A nanobody against a DUF4440 domain-containing protein

The surface covered by this nanobody belongs to a DUF4440 domain-containing protein from Pseudomonadota. It takes in part of a helix, several strand residues and the loops around them, including the end of the chain, and it mixes nonpolar side chains with charged ones. All structures here are computed rather than measured, and each effect on binding reflects a prediction model's assessment of the interface.

Target sequence: MSFSGAFTDLNARFTETVNGHDPHRWAALFSEDAVLIPAGEPSVTGRAGIETWAEGAMKIWNHLEIHDGGSCSTEGDVVWEQGTWTGNINVPDAKETMDISGNFLLVAEKEGSALRIKAHTWSVNPPN

Starting nanobody sequence: QVQLVESGGALVQPGGSLRLSCAASGFIFSDDMMRWYRQAPGKEREWVAYINEHLRRISYEDSVKGRFTISRDDARNTVYLQMNSLKPEDTAVYYCAKAPSPFAMGEGASWGQGTQVTVSS

Predicted starting complex, target first:
């Protein structure tokens, strides 16, 4: 099952900006008052704070993939999706990488024909 | 507040052993990635070892593999660095550090004050 067209575009732009290491364009996907809830970290409120957080995080992230087959709701002005992701990260200072995976939840608000992220959180699964 | 306190540094002869301790407080210790770094006089800080229990990963910098062992005691909120077969080039201030995220995803670390290890011939 694929996500709806609106989430398909958002997910594509999300992965493009992460994989392109562009904190400004990534943070622009969020509403001005959005909340980011990173795995194992304090929440970050506001687009500007989210951009600052992303400047550091994108030094760690090499590659992200968001996978189809999750669930979503697109009725109403506030919509949501959940799914899984895989990624590859740098281990700081260790000059090595690791593959990780997890789940995510993303809550968005319709703004015209586009979506803006209101809240985003994820988890990281232990390895098999 | 995150607090990290290193101890166990000493003056030792080459070939000797030391066990460093890092007592931790102010976070959920069992889920965190903990690391050891060292800084020799006039040099930049370098990574030595890390342990990440959630991701089941332990790793060492090449020059210490087989000589150093990182471990943790969750009941005591303590990380250890067992250092065997010490060499003069291991002389440094040793720091433990908590990653900003238990999954090594954020930037920035919490640092201790360090403990001095001196290996003199």
């Amino acid at each position: 099952m694929s996500f709806s067209g609106a989430f398909t575009d958002l997910n594509a732009r999300f992965t493009e900006t992460v994989n392109g290491h562009d904190p400004h364009r990534w943070a622009a996907l969020f509403s001005e008052d959005a909340v980011l809830i990173p795995a194992g970290e304090p929440s970050v409120t506001g687009r500007a704070g989210i951009e600052t957080w992303a400047e550091g995080a994108m030094k760690i992230w090499n590659h992200l993939e968001i996978h189809d087959g999750g669930s979503c709701s697109t009725e109403g002005d506030v919509v949501w999706e959940q799914g899984t992701w895989t990624g590859n990260i740098n281990v700081p200072d260790a000059k090595e990488t690791m593959d990780i995976s997890g789940n995510f939840l993303l809550v968005a608000e319709k703004e015209g024909s586009a979506l803006r992220i209101k809240a985003h959180t994820w988890s990281v699964n232990p390895p098999n | 507040q995150v607090q990290l306190v290193e101890s166990g540094g000493a003056l030792v002869q080459p070939g000797g052993s030391l066990r460093l301790s890092c007592a931790a407080s102010g976070f959920i210790f069992s889920d965190d990635m903990m690391r050891w770094y060292r800084q020799a006089p006039g040099k930049e800080r370098e990574w030595v070892a890390y342990i990440n229990e959630h991701l089941r990963r332990i790793s060492y910098e090449d020059s210490v593999k087989g000589r150093f062992t990182i471990s943790r005691d969750d009941a005591r909120n303590t990380v250890y660095l067992q250092m065997n077969s010490l060499k003069p080039e291991d002389t440094a201030v040793y720091y433990c550090a908590k990653a900003p995220s238990p999954f090594a995803m954020g930037e920035g670390a919490s640092w201790g004050q360090g403990t001095q290890v001196t290996v003199s011939s």

The starting design serves as the current lead for the first trial, in which D31M, in CDR1, is predicted to be beneficial. Asp31 has no steady partner, whereas methionine rests against the target's Val124, a strand residue that probably suits a nonpolar neighbour better than a carboxylate. The change is kept.

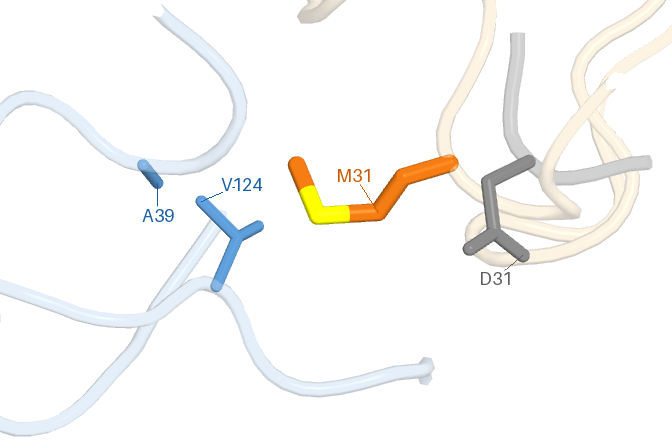
D31M beside target Ala39 and Val124, with the old side chain in gray, the new one in orange and target residues in blue. Only one of the repeated predictions is pictured each time, with dashes for its possible hydrogen bonds; a bond that most other predictions lack is treated as absent in the text.

The next trial combines M31F with G106P in CDR3 and is predicted to be strongly advantageous. Phe31 keeps the contact with target Val124 and also covers Ala39 and Gly40, small loop residues that a flat ring can approach closely. Pro106 meets the target's Pro92, where glycine has no lasting contact, and may also stiffen CDR3. The two contributions cannot be separated, and both changes enter the current lead.

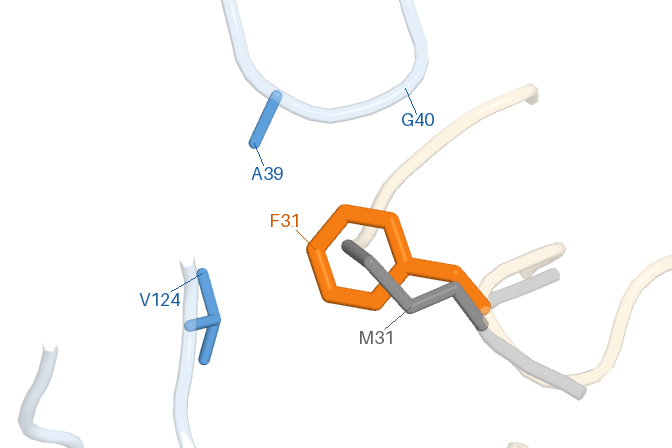
M31F with target Ala39, Gly40 and Val124.

Pairing F31M with S101G in CDR3 is predicted to be strongly deleterious. Methionine this time finds no stable partner, and glycine lacks the hydroxyl with which Ser101 can hydrogen-bond to target Glu41. Either loss could account for the result, and neither change is kept.

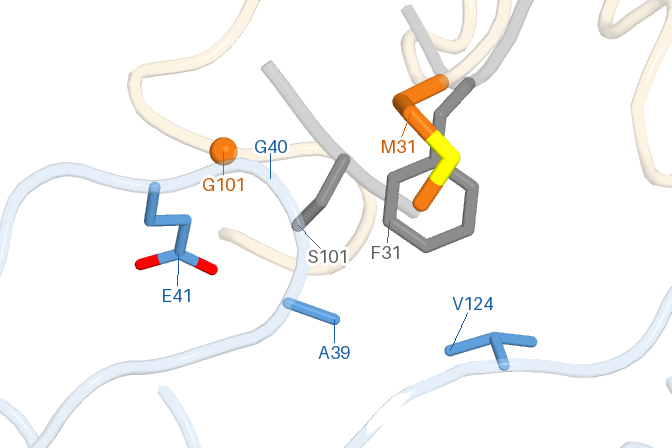
F31M and S101G with target Ala39, Gly40, Glu41 and Val124.

In CDR2, Y50F is predicted to be severely damaging. The ring still lies against the target's Val91 and Ala94, but its hydrogen bond to Glu96 goes with the hydroxyl, and the binder's Pro106 parts from target Pro92. The missing bond may contribute in this setting. Tyr50 stays.

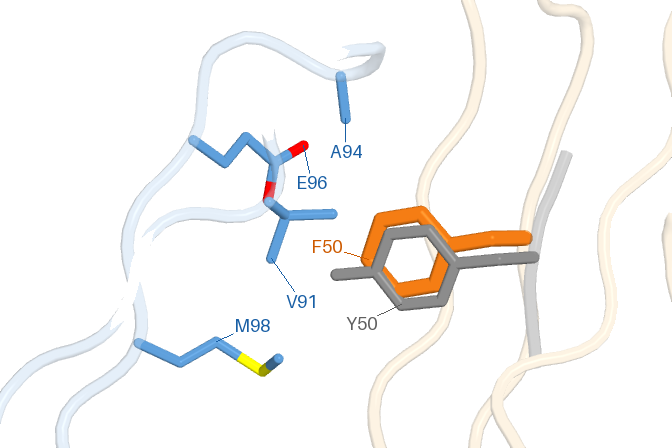
Y50F with target Val91, Ala94, Glu96 and Met98.

L55W, also in CDR2, is predicted to be strongly deleterious. Leucine sits against the target's Met98, while the tryptophan variant cannot be placed reliably. The indole may be too bulky, but there are no dependable contacts to confirm this, and the current lead stands.

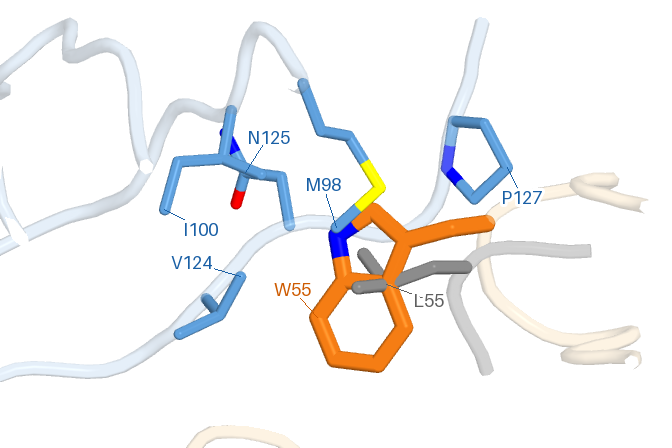
L55W with target Met98, Ile100, Val124, Asn125 and Pro127.

Back in CDR1, F31I is predicted to be highly damaging. Isoleucine reaches target Val124 but leaves Ala39 and Gly40 uncovered, and the binder's Pro106 again loses target Pro92. Nonpolar character alone therefore seems insufficient to replace the breadth of a ring. Phe31 is retained.

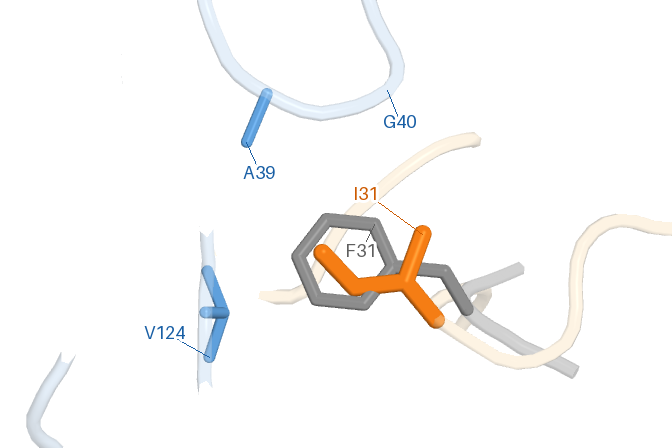
F31I with target Ala39, Gly40 and Val124.

The CDR3 change A104V is predicted to be advantageous. Alanine only grazes the target's Glu41 and Ile60, whereas valine settles against Glu41, whose methylene groups offer nonpolar surface despite its charge. Its neighbours gain as well: Ser101, Phe103 and Met105 add packing against target Glu41, Trp122 and Pro92, respectively. The larger side chain seems to seat the whole loop better, and it joins the current lead.

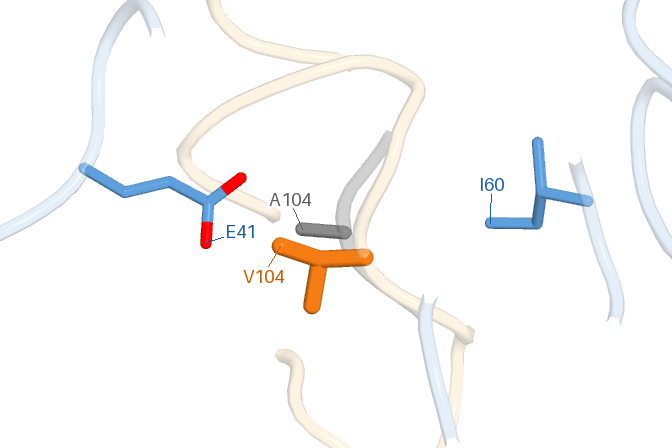
A104V with target Glu41 and Ile60.

A trial of F31E is predicted to be strongly deleterious. Glutamate holds none of the ring's contacts with target Ala39, Gly40 and Val124, and the binder's Pro100 and Ser101 both let go of target Glu41. As with the original aspartate, a negative charge appears ill suited to this nonpolar patch. The change is dropped.

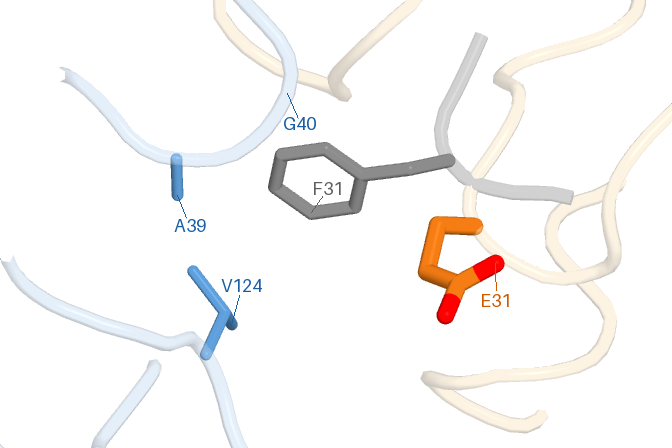
F31E with target Ala39, Gly40 and Val124.

Together, R56A in CDR2 and F103A in CDR3 are predicted to be severely damaging. Arg56 lies against target Pro127 and hydrogen-bonds to its backbone, and alanine does neither. Phe103 sits among the target's Trp61, Ile89, Ile100, Trp122 and Val124, a hydrophobic cluster of which Ala103 touches only Trp61. The binder's Phe31 also loses its contacts. Vacating the cluster is a plausible cause, though this trial does not isolate it, and both changes are discarded.

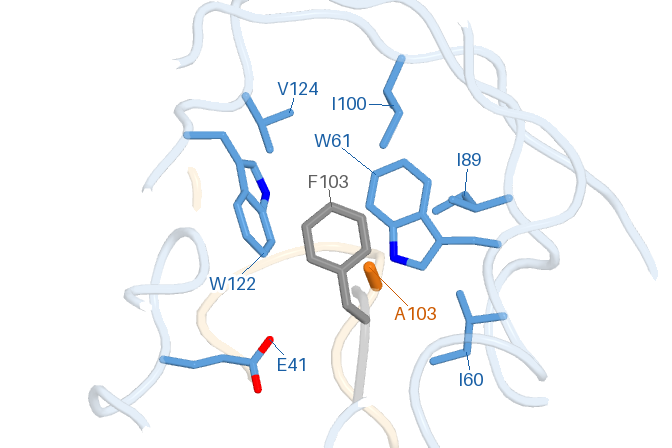
F103A with target Glu41, Ile60, Trp61, Ile89, Ile100, Trp122 and Val124.

The combination of R35W in CDR1 and M105N in CDR3 is predicted to be deleterious. Trp35 leans on target Val91 and Asp93, where arginine only brushes Val91 and Pro92. The shorter, polar Asn105, however, gives up methionine's contacts with target Lys59, Ile60 and Pro92. The binder gains some contacts outside CDR3, but that loop loses packing against target Glu41 and Trp122. The losses apparently outweigh the gains, so the current lead is unchanged.

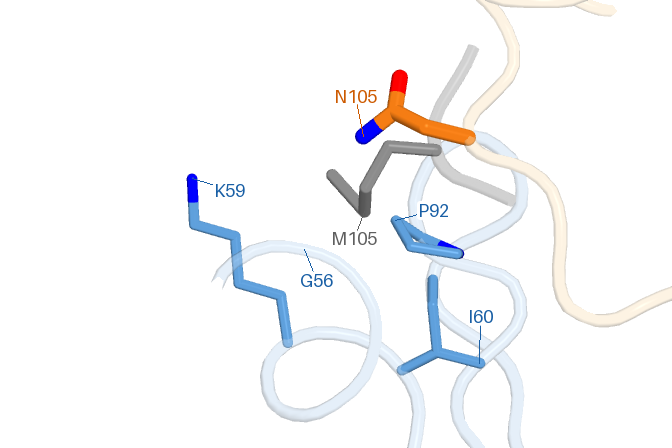
M105N with target Gly56, Lys59, Ile60 and Pro92.

R56M with P106V is predicted to be strongly damaging. In the current lead, Arg56 engages target Pro127 and Pro106 rests on target Pro92. The variant has no trustworthy modelled arrangement, so contacts cannot explain the result or assign it to either change. Neither is adopted.

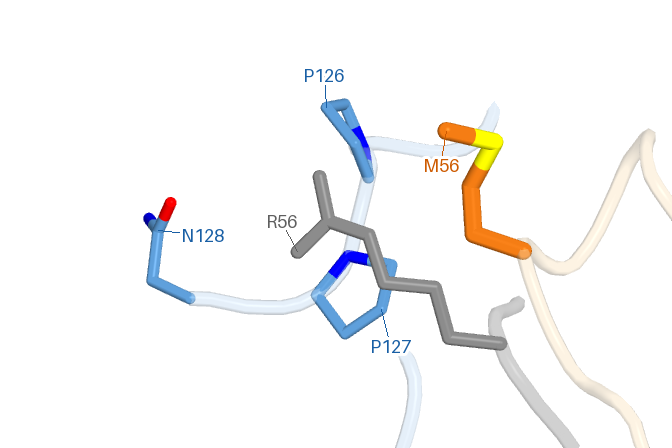
R56M with target Pro126, Pro127 and Asn128.

On its own, R56K is predicted to be tolerated. Lysine still lies along the target's Pro127 but lacks arginine's hydrogen bond to the backbone. That bond thus appears dispensable when a long, positively charged side chain preserves the packing. With no clear gain, Arg56 remains.

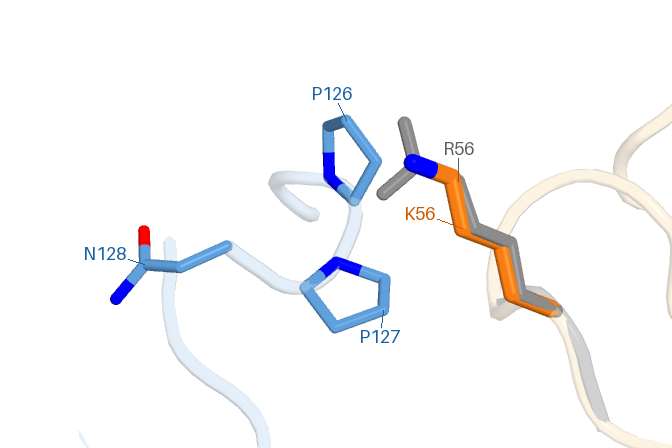
R56K with target Pro126, Pro127 and Asn128.

Y50F, tried again now that the current lead carries Val104, is predicted to be neutral. The hydrogen bond to target Glu96 disappears as before, but this time the ring adds packing against Glu96 and Met98 while keeping Val91 and Ala94, and the binder's Pro106 holds its contact. These differences may offset the loss, suggesting that the hydroxyl's value depends on the rest of the interface. Tyr50 is kept.

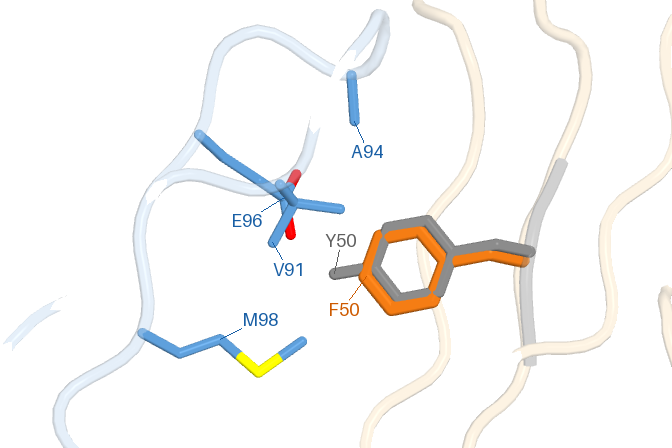
Y50F with target Val91, Ala94, Glu96 and Met98.

In CDR3, M105A is predicted to be damaging. Methionine spans the target's helical Lys59 and Ile60 and the loop residue Pro92, while alanine scarcely reaches the last two. CDR3 also loses packing against target Glu41 and Trp122, as it does in the variant carrying Asn105, which suggests that the long side chain braces its neighbours. Met105 stays.

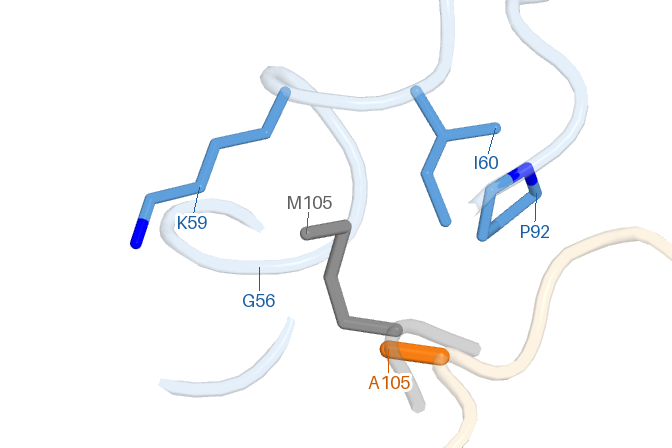
M105A with target Gly56, Lys59, Ile60 and Pro92.

The CDR2 change R57Y is predicted to be deleterious. Tyrosine keeps arginine's contact with target Met98 and adds Val91, but it replaces the salt bridge to Glu96 with a hydrogen bond. The binder's Tyr50 also trades its bond to target Glu96 for contacts with Pro92 and Asp93. Charge pairing seems to be worth more here than added aromatic surface, and the change is not taken up.

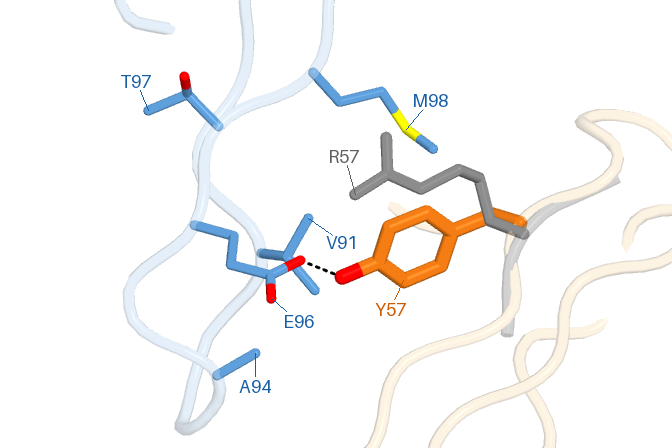
R57Y with target Val91, Ala94, Glu96, Thr97 and Met98.

The best design overall is the one produced by the A104V trial, which differs from the start by D31F, A104V and G106P. Together these changes are predicted to be strongly beneficial, and the interface is modelled with confidence.

Final nanobody sequence: QVQLVESGGALVQPGGSLRLSCAASGFIFSFDMMRWYRQAPGKEREWVAYINEHLRRISYEDSVKGRFTISRDDARNTVYLQMNSLKPEDTAVYYCAKAPSPFVMPEGASWGQGTQVTVSS

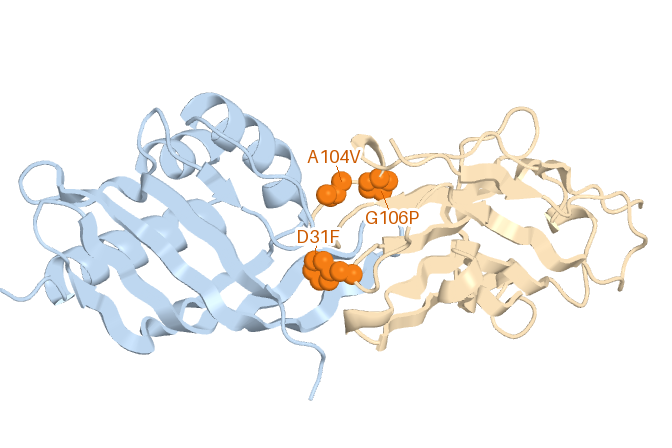
The whole final complex, with the target in pale blue, the binder in pale orange and side chains that differ from the start as orange spheres.

Against this target, the predictions favor an aromatic ring at binder position 31, broad enough to cover target Ala39, Gly40 and Val124. In CDR3 they favor valine over alanine at 104, beside target Glu41, and a long nonpolar side chain at 105 to reach the helix. Phe103 in the hydrophobic cluster, Ser101 bonded to target Glu41 and Pro106 against target Pro92 complete the preferred loop, although each is varied only alongside another change.

In CDR2, the predictions favor leucine at 55, arginine or lysine at 56, and arginine at 57 to pair with target Glu96. Tyrosine is the safer ring at 50, since phenylalanine is tolerated in only one of two settings. The binder's Tyr37, Trp47, His54, Ser59 and Pro100 also contact the target but remain untested. The predictions argue against an acidic residue or isoleucine at 31, tryptophan at 55, trading the charge at 57 for a ring, and trimming the CDR3 side chains that lie against the target.